How can a small helical protein cover a surface where greasy side chains lie among polar and charged ones? It has to shield the former from water without leaving the latter short of partners. The target posing this problem is a four helix bundle protein from Bacillota, possibly one domain of a larger chain, and the binder is an 82-residue minibinder.

Target sequence: MADSKLRDMSTEFAVKVIKVCDSVKGHYSLVNQLERSATLIGANIREAAYAHGKADFIAKLQISLKECYETEYWIELFSKAELLDADTAKELLNLCGTLRRILIASVNTAKTNKNDPTTEN

Starting binder: MSEEELKELLEEYKEKFEELAKKYGVDPEKVKEYMKIVEKEESNPGKAALKFVAKILENSDDPEMMFEFIEAAVFFKEAVEQ

Backbone model:
């Protein structure tokens, strides 16, 4: 697992969010929430590689995906509250959206089996 | 993306799938069989790659194998959709 585009991308995203959070003055509880959800994306991706079987692998990716949705909410909220400028928020949302799309496709691909007719889309 | 760029990207990811198949002991004839099946069923190259990997992983319970195959297919899909 040393060479993983998904691990690297999620780590780079987390580092960028940490630096952005350092620049925000005040609102510490909200800043902590954004920082937590953004860093948990990568943490759960890493846990998926060490999962205990297929069901656990899928569960870890689903947790990572949930954190993507929460992170997108916090970024949008910070932008609307003018805690982040529009360009920074747009850049973070683009990166998080890419991670979200990758995770959606990954979960759907992992769920495919002979007995599951709901793995489409 | 140009047709030439798509062809080069396809060759790159087919080599990656062959490398992963070798790493995890997947029969090369099954790789060819599954690629042929999904190419007939799916014209979109990104979706075809995802379906190919789903067939390869159908009976796998190895998270590292699942991670590597899925990552290769999903990043290929992202690349062709740019």
């Amino acid at each position: 697992m040393a060479d993983s585009k998904l691990r690297d991308m999620s780590t780079e995203f987390a580092v960028k969010v940490i630096k952005v959070c350092d620049s925000v003055k005040g609102h510490y509880s909200l800043v902590n929430q954004l920082e937590r959800s953004a860093t948990l994306i990568g943490a759960n991706i890493r846990e998926a590689a060490y999962a205990h079987g297929k069901a656990d692998f899928i569960a870890k990716l689903q947790i990572s995906l949930k954190e993507c949705y929460e992170t997108e909410y916090w970024i949008e909220l910070f932008s609307k509250a003018e805690l982040l400028d529009a360009d920074t928020a747009k850049e973070l949302l683009n990166l998080c959206g890419t991670l979200r799309r990758i995770l959606i496709a990954s979960v759907n691909t992992a769920k495919t089996n002979k007995n599951d007719p709901t793995t489409e889309n | 993306m140009s047709e030439e760029e798509l062809k080069e990207l396809l060759e790159e990811y087919k080599e990656k799938f062959e490398e992963l198949a070798k790493k995890y002991g997947v029969d090369p004839e099954k790789v060819k069989e599954y690629m042929k099946i999904v190419e007939k069923e799916e014209s979109n190259p990104g979706k075809a790659a995802l379906k190919f990997v789903a067939k390869i992983l159908e009976n796998s319970d190895d998270p590292e194998m699942m991670f590597e195959f899925i990552e290769a297919a999903v990043f290929f899909k992202e690349a062709v959709e740019q």

Every structure here is a model, and every verdict on binding comes from a predicted score, not a measurement. Each mutant is built on and compared with the template, meaning the best design so far. All mutations are in the binder, whose third and fourth helices form most of the interface.

## Mutant 1

Binder Leu50 grazes target Thr109, Glu58 rests on target Lys114, and Phe67 packs against target Leu6, Ile45 and Phe57. What do L50F, E58D and F67L do together?

Result: Predicted affinity decreases sharply, and no reliable pose emerges. Leucine may underfill the hydrophobic patch that Phe67 covers, though any of the three mutations could contribute.

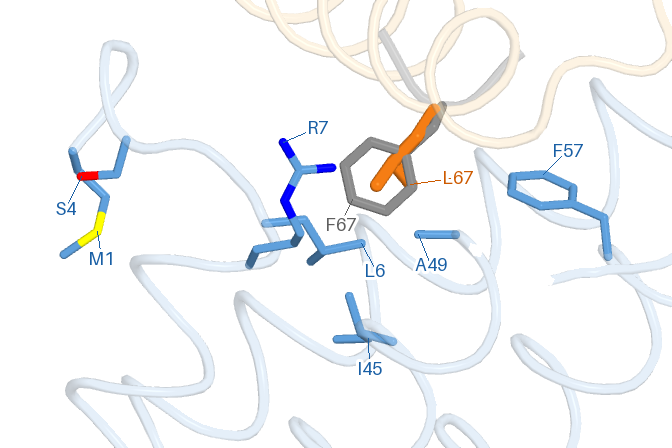
F67L near target Leu6, Ile45 and Phe57, with the old side chain gray, the new one orange and target residues blue. The close-ups each come from a single predicted structure, whose polar contacts are dashed; the text goes by what most predictions agree on, which may be fewer bonds.

## Mutant 2

On the fourth helix, Met66 lies against target Lys54 and Phe57, Val74 against target Ile102 and Ala105, and Glu78 against that same isoleucine. How does M66E with V74S and E78D fare?

Result: It is far inferior by the score, with no dependable placement. Setting polar groups against hydrophobic surface is a plausible cost.

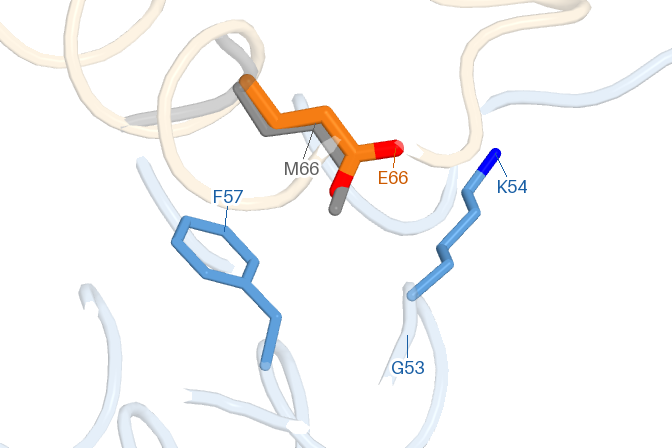
M66E laid onto the template's pose, beside target Gly53, Lys54 and Phe57.

## Mutant 3

Ser60 and Glu64 skim target Lys54 and Ala49, respectively. Glu71 hydrogen bonds to target Ser4 and the backbone of Lys5 and Leu6, while Phe75 covers target Lys5, Leu6, Met9 and Ile102. What follows from S60G, E64D, E71Y and F75L?

Result: The calculation strongly disfavors them and finds no trustworthy complex. Losing the Glu71 hydrogen bonds is one possible cause among several.

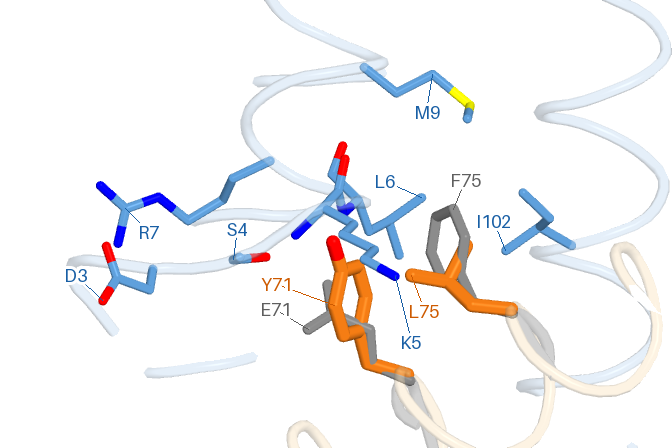
E71Y and F75L laid onto the template's pose, near target Ser4, Lys5, Leu6 and Met9.

## Mutant 4

Glu58 leans on target Lys114, Glu64 brushes target Ala49, and Glu78 meets target Ile102. What if E58D, E64N and E78D shorten all three?

Result: The mutant is predicted to bind more weakly. Asp58 and Asn64 make only glancing contacts, Asp78 has no steady partner, and binder Tyr13 loses its hydrogen bond to target Lys5. Shorter reach may explain the decline.

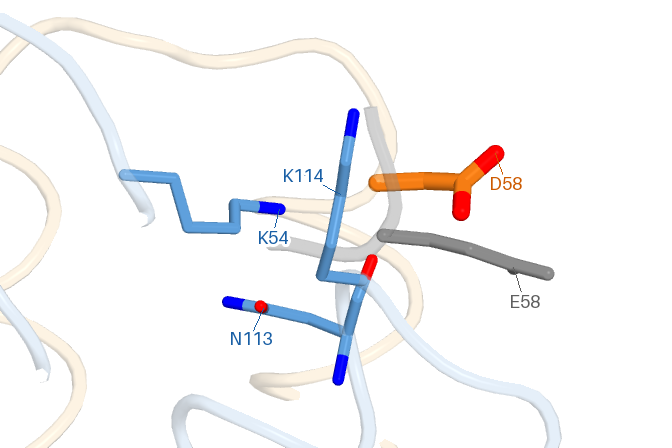
E58D with target Lys54, Asn113 and Lys114.

## Mutant 5

Binder Glu68 has only a faint contact with target Met1. Does E68D matter?

Result: It is predicted to be harmless but no help, so the template stays. Asp68 makes no lasting contact, and there was apparently little to lose.

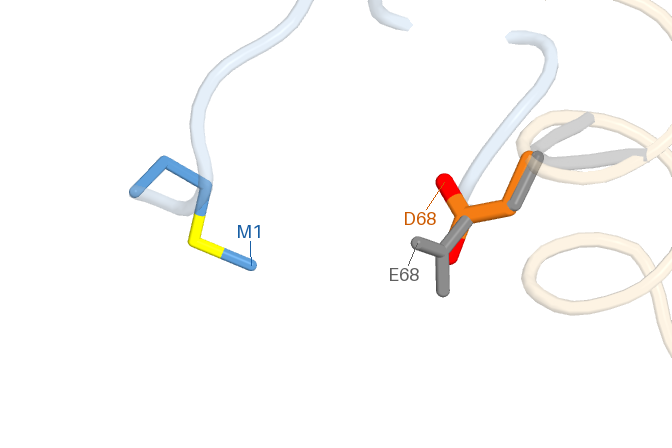
E68D beside target Met1.

## Mutant 6

Val74 sits against target Ile102 and Ala105. What happens when V74A trims it to a methyl group?

Result: Predicted affinity increases, and this mutant becomes the template. Ala74 still touches target Ile102, while binder Glu78 shifts from that residue to target Thr98. Alanine favors helices and may also let the two surfaces settle together more easily.

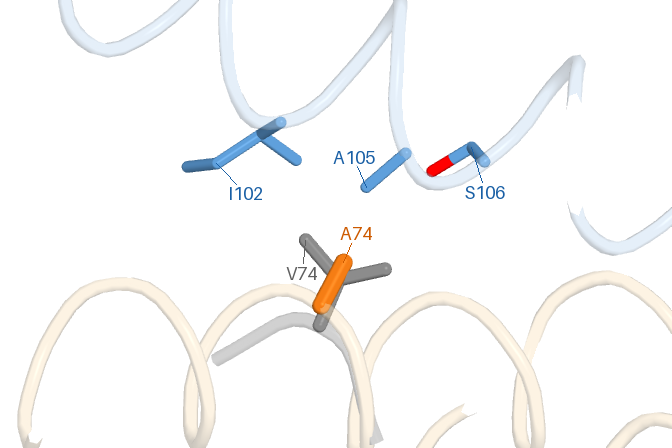
V74A facing target Ile102, Ala105 and Ser106.

## Mutant 7

Glu58 now skims target Lys54, Asn113 and Asn115. Phe67 contacts target Met1, Leu6, Ile45, Ala48 and Phe57, and Glu78 forms a salt bridge with target Arg101. How do E58K, F67M and E78R change things?

Result: Binding is predicted to be much weaker. Met67 no longer packs on target Met1 or Leu6, Arg78 puts positive charge beside target Arg101, and Lys58 hardly engages. Repulsion and thinner packing probably both contribute.

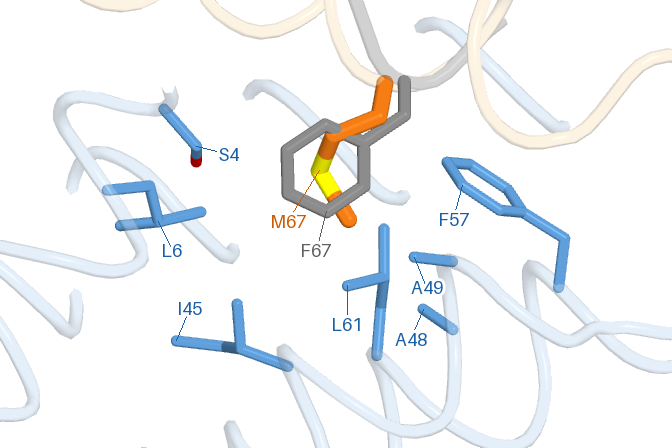
F67M among target Leu6, Ile45, Ala48 and Phe57.

## Mutant 8

Glu71 hydrogen bonds to the target's Ser4 side chain and to the backbone of its Lys5 and Leu6. What does reversing the charge with E71K do?

Result: This single mutation is predicted to be very harmful, leaving no credible pose. A carboxylate can accept hydrogen bonds from the backbone NH groups exposed at the start of a helix. Lysine cannot, which likely removes an anchor.

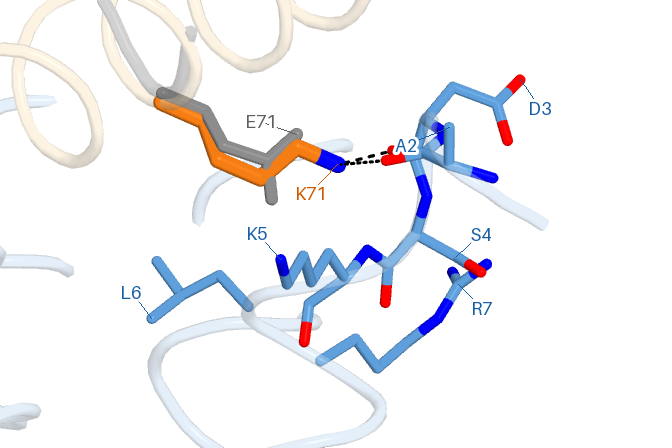
E71K near target Ser4, Lys5 and Leu6.

## Mutant 9

Glu58 and loop residue Asp61 lie loosely near target Lys54. Met66 packs on target Lys54 and Phe57, and Glu78 pairs with target Arg101. What comes of E58P, D61L, M66I and E78L?

Result: The mutant is far inferior by the score and cannot be placed with confidence. Leucine cannot make the salt bridge and proline may disturb the third helix, but the effects are inseparable here.

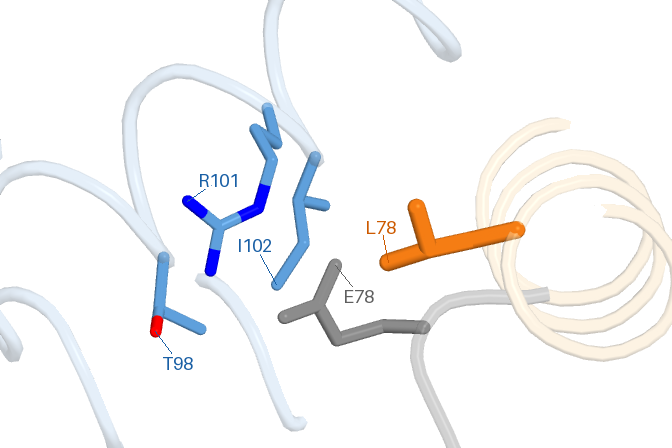
E78L with target Thr98, Arg101 and Ile102.

## Mutant 10

Val38 has no steady target contact, Pro63 touches target Ala51, and Glu64 grazes target Met1 and Ala49. Ile70 packs on target Phe57, Ser106, Thr109 and Ala110. What is the effect of V38A, P63A, E64K and I70V?

Result: The mutant is predicted to bind more tightly, and all four mutations enter the template. Ala63 lies along target Ala49, Tyr50 and Ala51, Lys64 reaches target Met1, Val70 gives up only target Ala110, and Ala38 still has no partner. Binder Leu57 and Glu58 gain backbone hydrogen bonds to target Lys54. Smaller side chains may allow closer seating, though no one mutation can be credited.

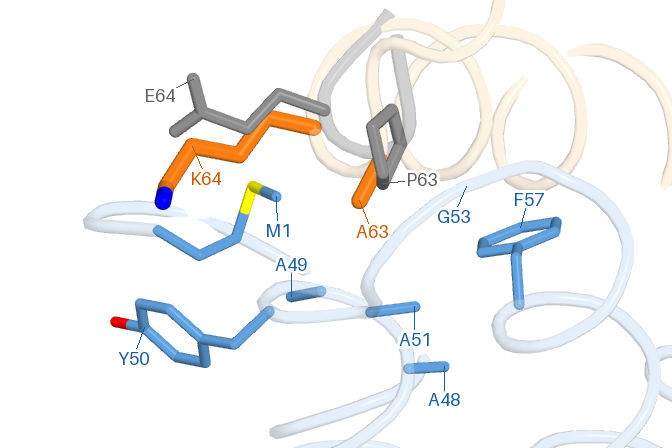
P63A and E64K near target Met1, Ala49, Tyr50 and Ala51.

## Mutant 11

Lys64 and Glu68 both contact target Met1. Ala74 and Phe75 share target Ile102, with the ring also covering target Lys5, Leu6 and Met9. How does the calculation treat K64G, E68L, A74D and F75L?

Result: It heavily disfavors the set and yields no convincing pose. Aspartate facing a greasy isoleucine is a likely liability, and glycine may loosen the helix.

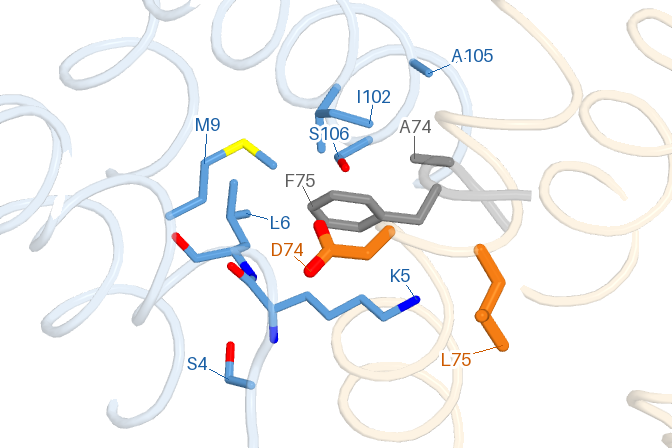
F75L and A74D laid onto the template's pose, near target Leu6, Met9, Ile102 and Ala105.

## Mutant 12

Ala74, within the fourth helix, touches target Ile102. What does A74P do there?

Result: Predicted affinity falls steeply, even though Pro74 adds contacts with target Ala105 and Ser106. Binder Leu50 loses target Ala105, and Glu58 loses its backbone hydrogen bond to target Lys54. Proline lacks the NH a helix needs and probably distorts the binding face.

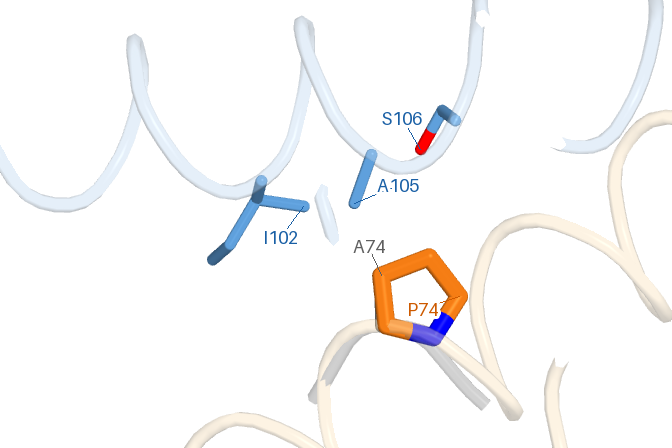
A74P against target Ile102, Ala105 and Ser106.

## Mutant 13

Glu58 bonds through its backbone to target Lys54, Glu71 holds target Ser4, Lys5 and Leu6, and Glu78 bridges to target Arg101. What if E58K, E71I and E78R replace these acids?

Result: The mutant is predicted to bind far more weakly. Ile71 packs on target Ala2 and Leu6 without hydrogen bonding, and Lys58 only brushes target Lys54. Arg78 gains a hydrogen bond to target Thr98 but sits near the like charge of target Arg101. The new contacts seem a poor trade for the old.

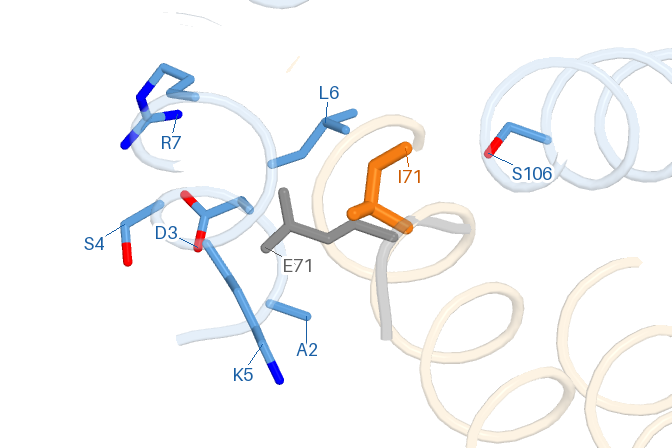
E71I near target Ala2, Ser4, Lys5 and Leu6.

## Mutant 14

Leu50, on the third helix, packs against target Ala105. How does the larger ring of L50F fare?

Result: It is inferior by the score. Phe50 adds contact with target Thr109, but binder Glu58 and Asp61 lose their hydrogen bonds to target Lys54. The extra bulk may tilt the binder away from that end of the site.

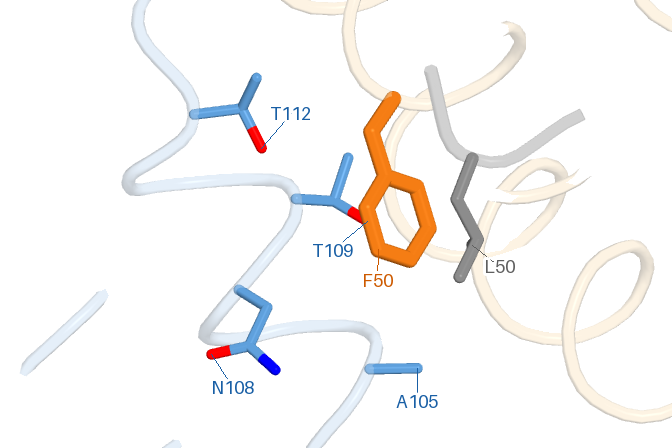
L50F beside target Ala105 and Thr109.

## Mutant 15

Ala63 lines target Ala49, Tyr50 and Ala51, Met66 and Val70 share target Phe57, and Phe75 spans target Lys5, Leu6, Met9 and Ile102. What do A63P, M66L, V70I and F75L add up to?

Result: Predicted affinity is essentially unchanged, and the template is kept. Leu66 retains methionine's partners, Ile70 still meets target Phe57, Pro63 drops target Tyr50, and Leu75 touches only target Lys5. These nonpolar exchanges appear tolerable, although gains and losses could be cancelling.

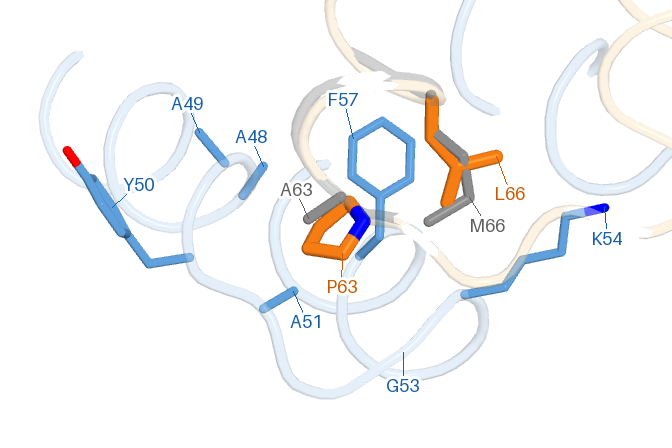
A63P and M66L near target Ala49, Ala51, Lys54 and Phe57.

## Mutant 16

Binder Ala72 has no regular partner on the target. Does adding a hydroxyl with A72S make a difference?

Result: The mutation is predicted to be neutral and is not adopted. Ser72 also stays clear of the target, which probably explains why.

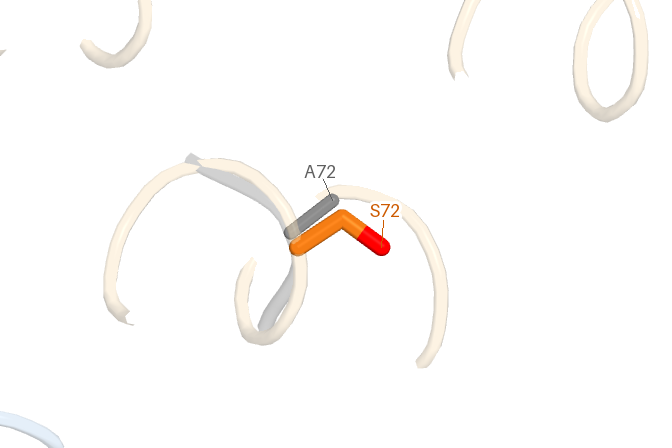
A72S, with no target residue near enough to be drawn.

## Mutant 17

Leu57 makes a backbone hydrogen bond to target Lys54, Phe75 covers target Lys5, Leu6, Met9 and Ile102, and Lys77 has no steady contact. What happens with L57I, F75L and K77H?

Result: The calculation favors this mutant, making it the new template. Ile57 keeps the hydrogen bond, Leu75 retains only target Lys5, and His77 grazes target Ala105. Binder Lys64 moves from target Met1 to Tyr50, and Glu78 adds packing on target Arg101. With other packing lost, the contacts do not clearly explain the gain.

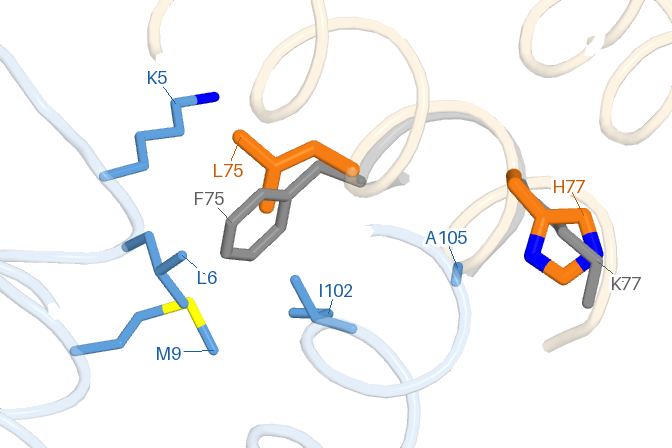
F75L and K77H near target Lys5, Leu6, Ile102 and Ala105.

## Mutant 18

Val53 rests on target Thr109, Asp61 hydrogen bonds to the backbone of target Lys54, and Met66 packs on target Lys54 and Phe57. Ala74 lies just within reach of target Ile102, Ala105 and Ser106. What do V53L, D61Q, M66V and A74W bring?

Result: They are predicted to be very harmful together, and no reliable complex forms in the model. Tryptophan is probably too large for position 74, though the other mutations may share the blame.

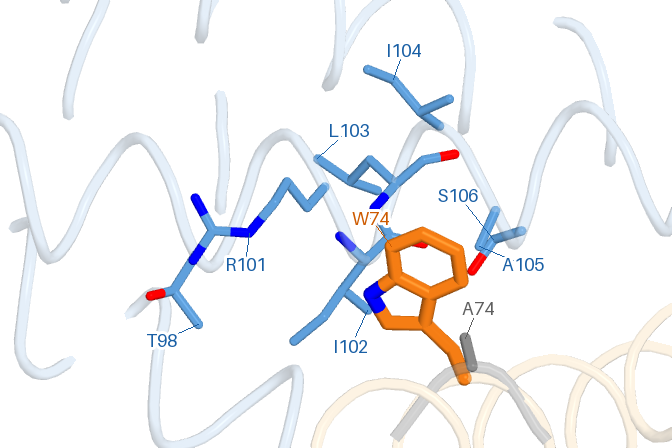
A74W laid onto the template's pose, near target Ile102, Ala105 and Ser106.

## What this target wants

The best design is mutant 17, which carries V38A, L57I, P63A, E64K, I70V, A74, F75L and K77H, the alanine at 74 coming from V74A. Its modelled interface is confident, and it is far superior to the starting binder by the score.

Final binder: MSEEELKELLEEYKEKFEELAKKYGVDPEKVKEYMKIAEKEESNPGKAALKFVAKIIENSDDAKMMFEFVEAAALFHEAVEQ

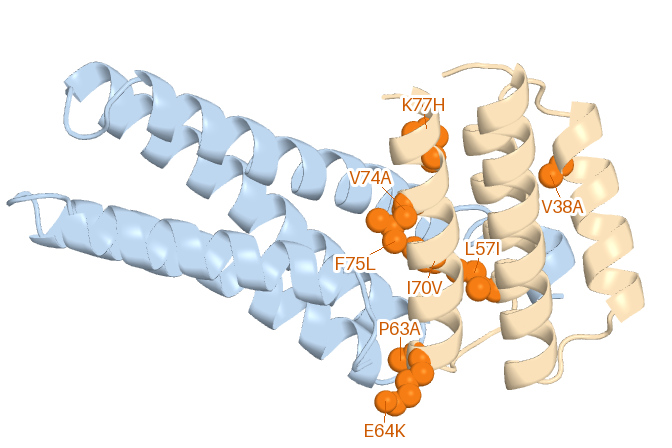
The final complex, with the target pale blue, the binder pale orange and side chains that differ from the start as orange spheres.

The predictions favor a hydrophobic core with polar anchors around it. Binder Met66, Phe67 and Val70 gather on target Phe57, with Phe67 also reaching target Ile45. Leucine at 66, isoleucine at 70 and leucine at 75 appear acceptable, whereas Phe67 is replaced only in mutants that score poorly.

Among the anchors, the clearest preference is for glutamate at binder position 71, accepting hydrogen bonds from target Ser4 and the backbone of Lys5 and Leu6. Glu78 pairs with target Arg101, and Asp61 and the binder backbone at 57 and 58 hold target Lys54. These also look worth keeping, though they are changed only in combinations.

Where the helices meet, the calculation prefers modest side chains: alanine over valine at binder position 74, and leucine over phenylalanine at 50. Peripheral positions 68 and 72 accept conservative changes. The predictions argue against lysine at 71 and proline at 74 and, less directly, against positive charge at 78 or polar or bulky groups at 74.